The target is a Sigma-70 family RNA polymerase sigma factor from Actinoplanes italicus, possibly a single domain of it: MPDVRVDSVDGPVTQRAAMLSALSALTSRQRAVIVLRFFCDLSVEQAAVELNCTAGTVKSQTSKALQAMRTAMTGEEAEVHRG

The starting binder is an antibody Fv: VH: QVQLQESGAELVRPGASVKLSCKASGYTFTDYFFNWVKQRPGQGLEWIGNITLSTGKTNYNQKFKDKATLTVDKSSNTAYIQLSSPTSEDSAVYYCTRPSSDIEYWGQGTTLTVSA VL: DIQLTQSPALMSASPGEKVTMTCSASSSDVDIYWYQQKPRSSPKPWIYLASNLASGVPARFSGSGSGTSYSLTISSMEAEDAATYYCQQNFLRGSTFGGGTKLELK

Numbering is sequential along each chain, and residues not identified as heavy or light belong to the target. The site centres on a loop, Asn52 to Thr54, between a helix carrying Val49 and Leu51 and another running from Ala55 through Lys64, with Thr27 and Arg29 alongside. At the start, heavy Phe33 rests on Val49, Asn52 and Cys53, while light Tyr33 hydrogen-bonds to Thr54 and Thr57. Light Asp31 pairs with Lys64, and light Phe91 lies against Arg29.

Every structure and effect described here is computed rather than measured. Each mutant is made from, and compared with, the template, meaning the best design so far.

Introducing heavy Ser101→Trp + heavy Ile103→Leu + light Asp29→Tyr + light Asn90→Tyr lowers predicted affinity sharply. No reliable complex emerges. In the template, heavy Ser101 bonds backbone to backbone with Ala55 and Gly56, an approach so close that tryptophan may not fit. Light Asp29 also takes its negative charge away from Arg29, so the cause cannot be isolated.

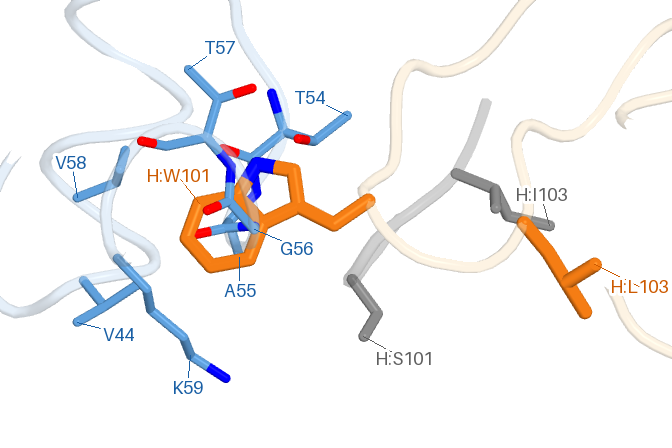
Heavy Ser101→Trp + heavy Ile103→Leu are laid onto the template pose near target Val44 and Thr54 to Lys59, with old side chains gray, new ones orange and target residues blue. The close-ups each come from a single predicted structure, whose polar contacts are dashed; the description keeps to bonds found in a majority of the models.

As a result of heavy Thr52→Val + light Phe91→Tyr, predicted affinity decreases greatly. Heavy Val52 settles against Val49 and light Tyr91 still meets Arg29, but the hydrogen bonds from heavy Asn59 to Asn52 and heavy Ser101 to Ala55 disappear. Removing one hydroxyl and adding another may shift the fit, though the local contacts hardly explain so large a loss.

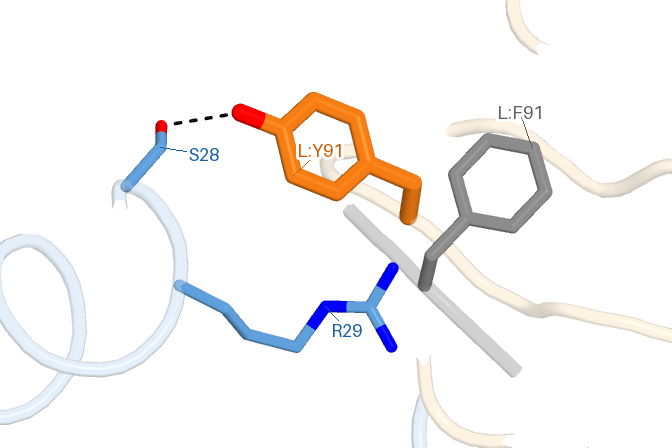
Light Phe91→Tyr is shown beside target Ser28 and Arg29.

With heavy Ser101→Gly + light Leu92→Ser, modelled binding rises, and this mutant becomes the template. Heavy Gly101 keeps both backbone bonds, so they need no side chain. Light Ser92 gains a backbone bond to Leu51, which the leucine only grazed. Heavy Asp102 now forms a salt bridge with Lys59, and light Asn90 reaches Cys53. Smaller residues probably let both CDR3 loops seat more closely.

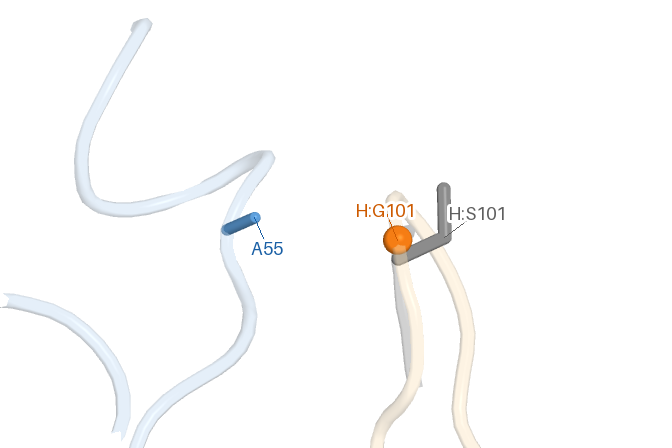
Heavy Ser101→Gly is shown beside target Ala55.

The heavy Asp31→Glu + light Ser28→Asp + light Leu49→Ala + light Phe91→Leu mutant is predicted to be a much worse binder than the template. There, light Phe91 nestles among Arg29, Ala32, Val33, Leu51, Cys53 and Thr57, whereas leucine merely brushes Arg29. Light Ala49 likewise loses the packing on Gly56. The two acidic replacements add little, and the lost nonpolar contact seems the likeliest cause.

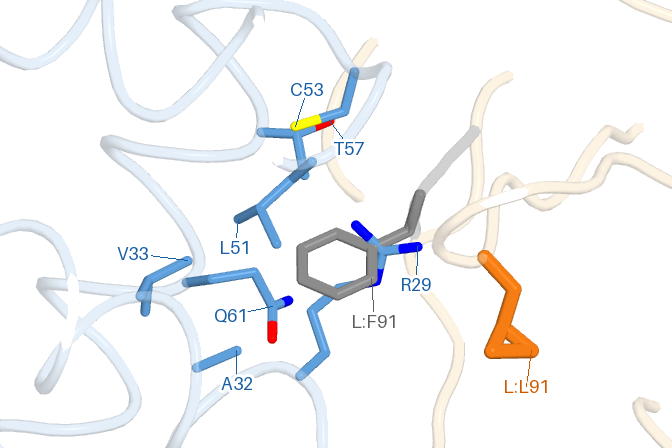
Light Phe91→Leu is shown among target Arg29, Ala32, Val33, Leu51, Cys53, Thr57 and Gln61.

Once heavy Phe29→Pro + heavy Asn50→Tyr are introduced, the computed interaction weakens substantially. Proline gives up a contact with Glu45 and may distort CDR-H1. Heavy Tyr50 still touches Asn52, but heavy Asn59 loses its hydrogen bond to that residue, suggesting that the ring crowds this spot.

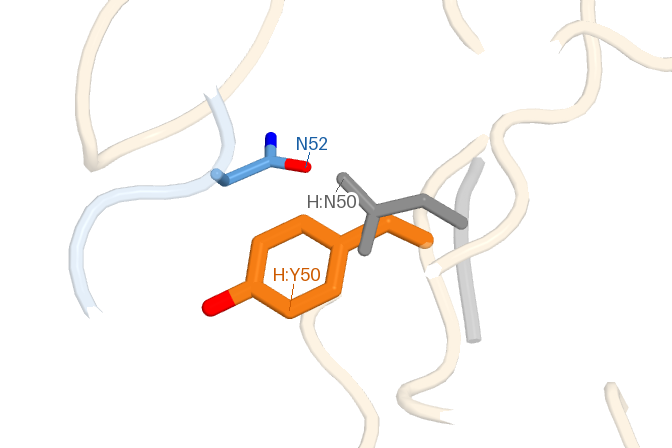
Heavy Asn50→Tyr is shown beside target Asn52.

Introducing heavy Phe33→His + heavy Asn50→Arg + heavy Gly101→Phe + heavy Asp102→Asn cuts predicted affinity severely. The binder has no dependable placement. The replacements alter the packing around Asn52, put a ring where the backbone meets Ala55 and Gly56, and neutralise the partner of Lys59. Any of these could be responsible.

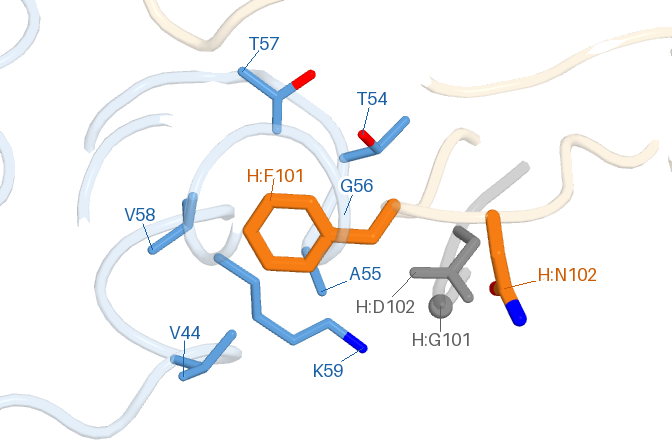
Heavy Gly101→Phe + heavy Asp102→Asn are laid onto the template pose near target Val44 and Thr54 to Lys59.

As a result of heavy Pro99→Asp + light Arg93→Tyr, predicted affinity decreases. Heavy Pro99 packs against Thr54, and light Arg93 makes a backbone bond with Leu51, but neither successor holds a steady contact. Heavy Phe33 also slips off Val49. Since tyrosine could make the same backbone bond, its loss suggests a change in loop position.

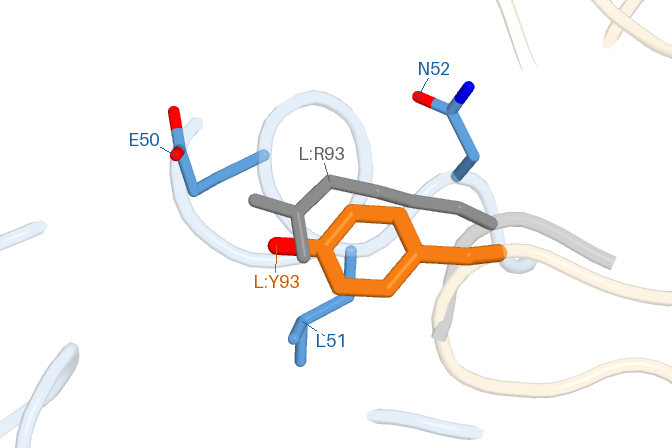
Light Arg93→Tyr is shown beside target Glu50, Leu51 and Asn52.

With heavy Asn50→Gln + heavy Gly101→Arg + light Ser28→Arg + light Val30→Tyr, modelled binding drops steeply. The docking is too uncertain to assign contacts. Every replacement adds bulk, including at heavy 101 and at light 30, whose backbone bonds to Lys64 in the template. Two extra positive charges may also be unwelcome at a site bearing Arg29, Lys59 and Lys64.

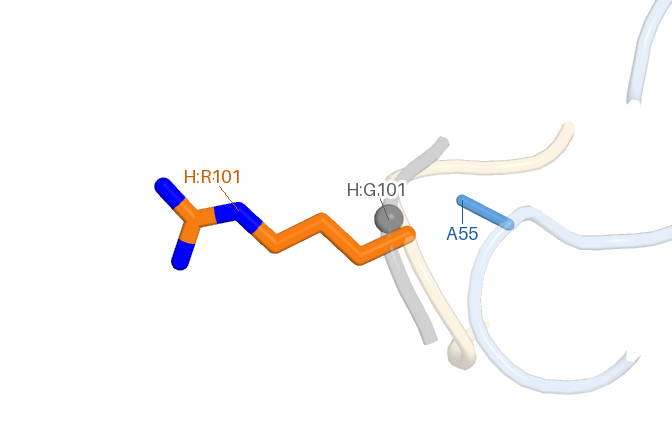
Heavy Gly101→Arg is laid onto the template pose beside target Ala55.

The heavy Phe29→Trp + heavy Phe33→Tyr + light Tyr33→Asp + light Phe91→Tyr mutant is expected to bind far less well than the template. Heavy Tyr33 gains hydrogen bonds to the backbone of Asn52 and Cys53, but the other three lose ground. Heavy Trp29 leaves Glu45, and light Asp33, apparently too short, makes none of the tyrosine's bonds to Thr54 and Thr57. Light Tyr91 only skims Arg29 and Leu51, perhaps because a hydroxyl suits that largely nonpolar pocket poorly.

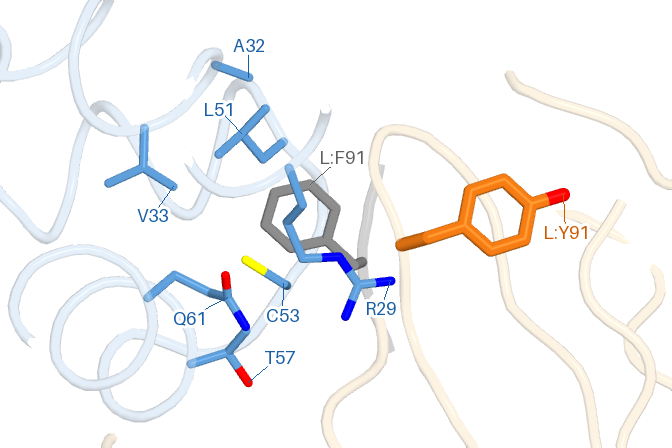
Light Phe91→Tyr is shown among target Arg29, Ala32, Val33, Leu51, Cys53, Thr57 and Gln61.

Once heavy Gly101→Leu + light Leu49→Arg are introduced, the predicted interaction weakens drastically. No trustworthy binding mode remains. Both template residues meet Gly56, which has no side chain and lets the binder come right up to the helix. Extra bulk may obstruct that approach, and the arginine could also repel nearby Lys59.

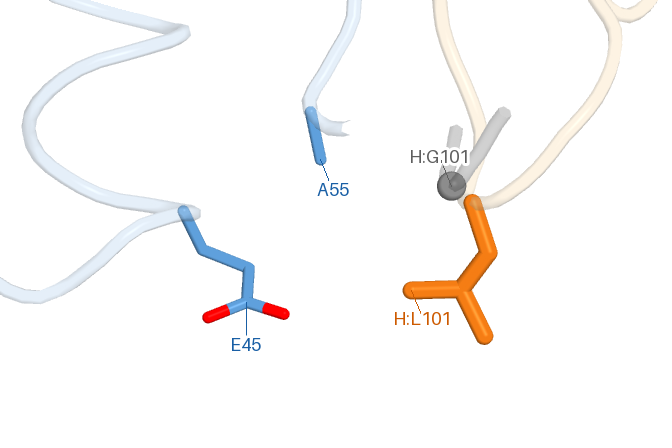
Heavy Gly101→Leu is laid onto the template pose near target Glu45 and Ala55.

Introducing light Val30→Ser + light Asp31→Thr greatly reduces predicted affinity. The complex becomes poorly defined. In the template, light Asp31 touches Thr57, hydrogen-bonds to Ser60 and Gln61, and forms a salt bridge with Lys64. Threonine cannot supply that charge, making it the stronger suspect, since light Val30 binds Lys64 only through its backbone.

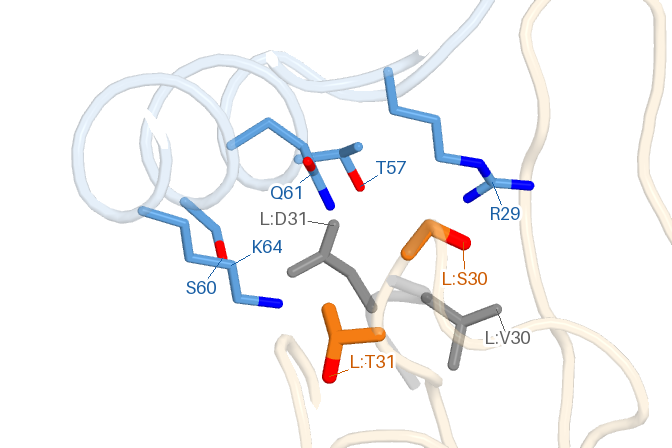
Light Val30→Ser + light Asp31→Thr are laid onto the template pose near target Arg29, Thr57, Ser60, Gln61 and Lys64.

As a result of light Val30→Leu + light Asn90→Met, predicted affinity increases, and both replacements enter the template. Light Leu30 trades the backbone bond to Lys64 for packing on Arg29. Light Met90 gives up a bond to the Thr54 backbone but lies against Asn52 as well as Cys53. Light Ser27 and light Ser28 gain hydrogen bonds to Arg29. The added packing and bonds appear to outweigh the loss of the Lys59 salt bridge and of light Asp29 contacts with Thr27 and Arg29.

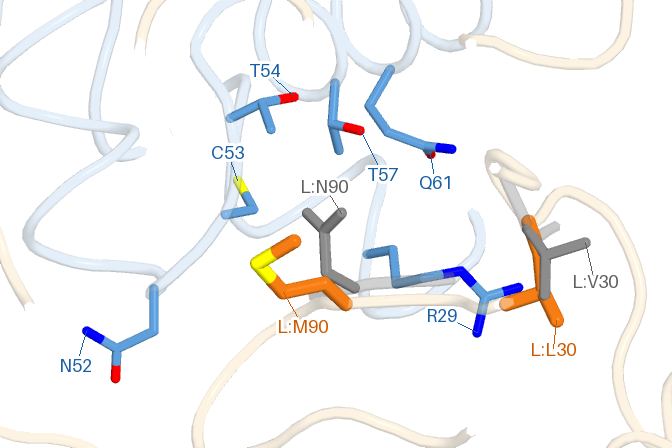
Light Val30→Leu + light Asn90→Met are shown near target Arg29, Asn52, Cys53, Thr54, Thr57 and Gln61.

With heavy Phe33→Tyr + heavy Asn50→Thr + heavy Ile103→Leu + light Arg93→Asp, modelled binding rises, and all four are carried forward. Heavy Tyr33 leaves Val49 but keeps its ring on Asn52 and Cys53 and bonds to the Cys53 backbone. Heavy Thr50 packs on Asn52 instead of hydrogen-bonding to it, while heavy Leu103, like the isoleucine, scarcely reaches Thr54. Light Asp93 turns a like charge into a salt-bridge partner for Arg29, and heavy Asp102 regains Lys59. The new polar contacts plausibly drive the gain, though none is isolated. Heavy Tyr33 and heavy Leu103 both appeared in earlier losing mutants, a reminder that a combination can mask a workable replacement.

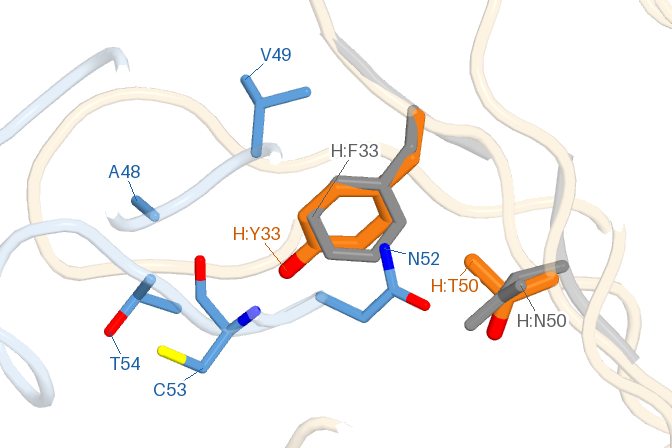
Heavy Phe33→Tyr + heavy Asn50→Thr are shown near target Ala48, Val49, Asn52, Cys53 and Thr54.

The heavy Tyr33→Asn + heavy Glu104→Gln + light Gln89→Phe + light Phe91→Met mutant is predicted to be a far poorer binder than the template. Its position on the target is unresolved. It removes two rings that contact Cys53, changes a residue resting on Thr54, and replaces the light Gln89 amide that hydrogen-bonds to Arg29. Too much changes to single out a cause.

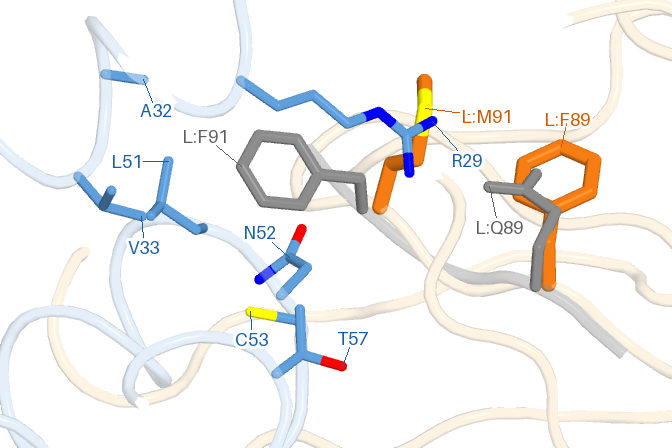
Light Gln89→Phe + light Phe91→Met are laid onto the template pose near target Arg29, Ala32, Val33, Leu51 to Cys53 and Thr57.

Once heavy Asp102→His + light Asp31→Leu are introduced, the computed interaction weakens sharply. No convincing pose is found. The two aspartates pair with Lys59 and Lys64, respectively, and neither replacement is negatively charged. The helix carrying those lysines probably needs acidic partners, although the separate contributions are unknown.

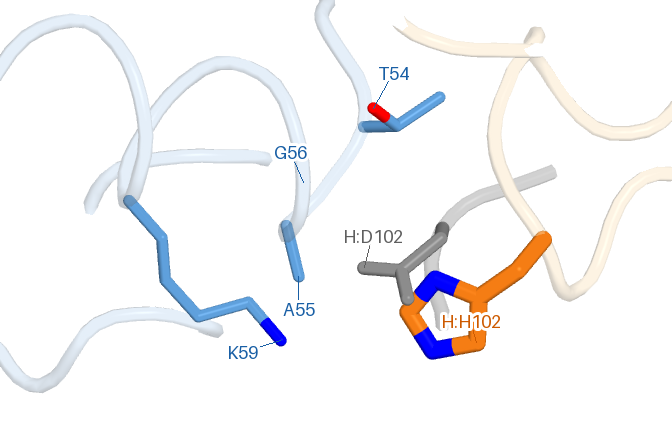
Heavy Asp102→His is laid onto the template pose near target Thr54, Ala55, Gly56 and Lys59.

Introducing heavy Tyr33→Leu + heavy Asp102→Ile + light Leu49→Thr + light Phe91→Asp lowers predicted affinity by a wide margin. The interface cannot be modelled reliably. Nonpolar side chains replace the groups bonding to Cys53 and Lys59, while polar ones replace those packing on Gly56 and around Ala32 and Leu51. Burying aspartate in the latter pocket is likely to be costly, even with Arg29 nearby.

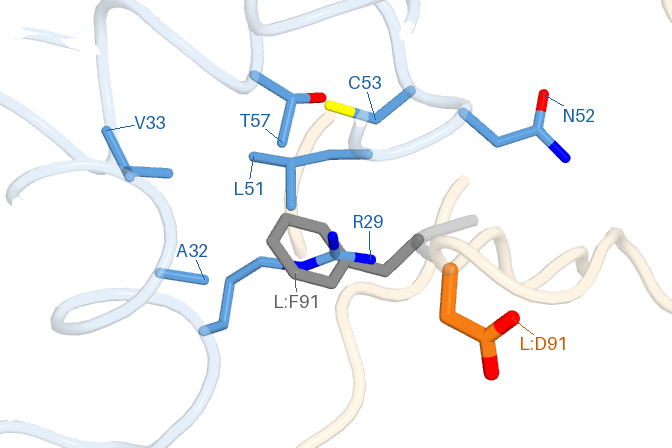
Light Phe91→Asp is shown among target Arg29, Ala32, Val33, Leu51 to Cys53 and Thr57.

As a result of heavy Tyr32→His + light Ser92→Phe, predicted affinity holds about level, and the template is unchanged. Either residue at heavy 32 makes only glancing contact with Val49. Light Phe92 keeps the serine's backbone bond and packing with Leu51, and light Met90 picks up Thr54. In this template, light 92 thus appears to depend more on backbone placement than on small size.

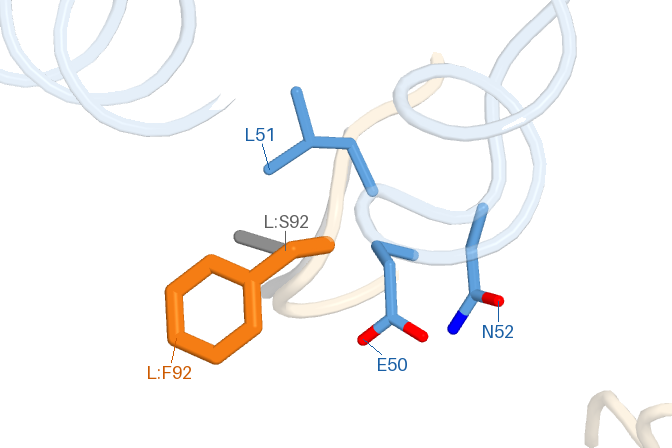
Light Ser92→Phe is shown beside target Glu50, Leu51 and Asn52.

With heavy Tyr33→Lys + light Asp31→Ala + light Phe91→Asp + light Ser92→Gly, modelled binding drops a long way. The binder has no well-defined seat. The rings that meet Cys53 give way to charged side chains, and Lys64 loses its partner. Glycine could in principle retain the backbone bond to Leu51, so the other replacements are likelier culprits.

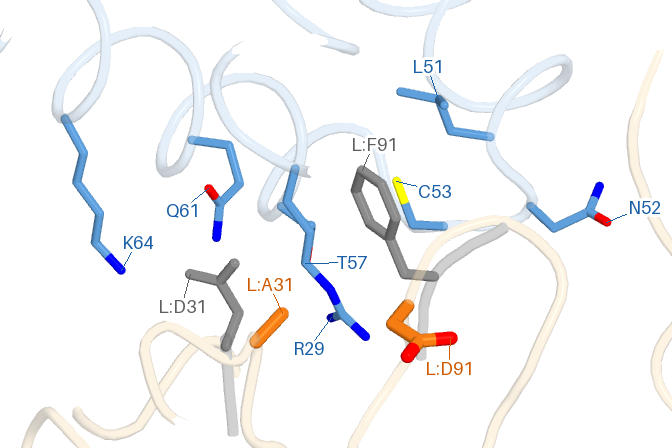
Light Asp31→Ala + light Phe91→Asp are laid onto the template pose near target Arg29, Leu51 to Cys53, Thr57, Gln61 and Lys64.

The best design overall carries heavy Phe33→Tyr + Asn50→Thr + Ser101→Gly + Ile103→Leu and light Val30→Leu + Asn90→Met + Leu92→Ser + Arg93→Asp. It is predicted to bind far better than the start, with a confidently modelled interface. Its sequence is: VH: QVQLQESGAELVRPGASVKLSCKASGYTFTDYYFNWVKQRPGQGLEWIGTITLSTGKTNYNQKFKDKATLTVDKSSNTAYIQLSSPTSEDSAVYYCTRPSGDLEYWGQGTTLTVSA VL: DIQLTQSPALMSASPGEKVTMTCSASSSDLDIYWYQQKPRSSPKPWIYLASNLASGVPARFSGSGSGTSYSLTISSMEAEDAATYYCQQMFSDGSTFGGGTKLELK

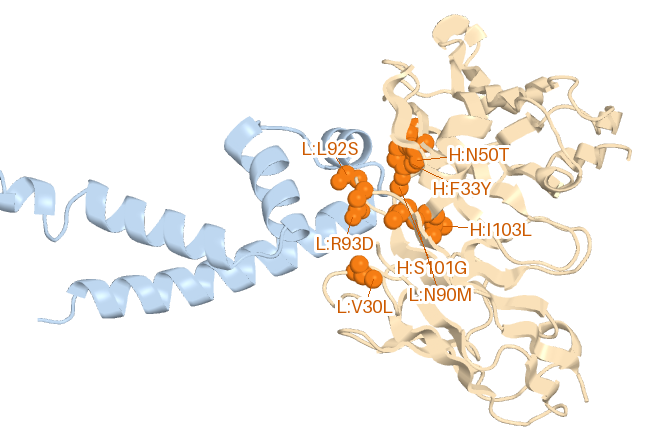
The whole final complex has the target in pale blue, the binder in pale orange and the side chains that differ from the start as orange spheres.

The predictions favor a binder that packs around the Asn52 to Thr54 loop and meets the surrounding positive charges with acids. The packing comes from phenylalanine at light 91, methionine at light 90, leucine at light 49 and a compact residue such as threonine at heavy 50. Tyrosines at heavy 33 and light 33 combine ring contact with hydrogen bonds. Aspartates at light 31, heavy 102 and light 93 pair with Lys64, Lys59 and Arg29, respectively, and light Gln89 gives Arg29 a further partner. Heavy 101 is best kept very small, apparently so its backbone can reach Ala55, while heavy 32 and light 92 show some tolerance.

Because every mutant combines replacements, these preferences remain inferences. The predictions argue against bulk at heavy 101, long or large side chains at heavy 50, and loss of the ring at either position 33. They also disfavor removing the charge from light Asp31 or heavy Asp102, and replacing light Phe91, even with tyrosine.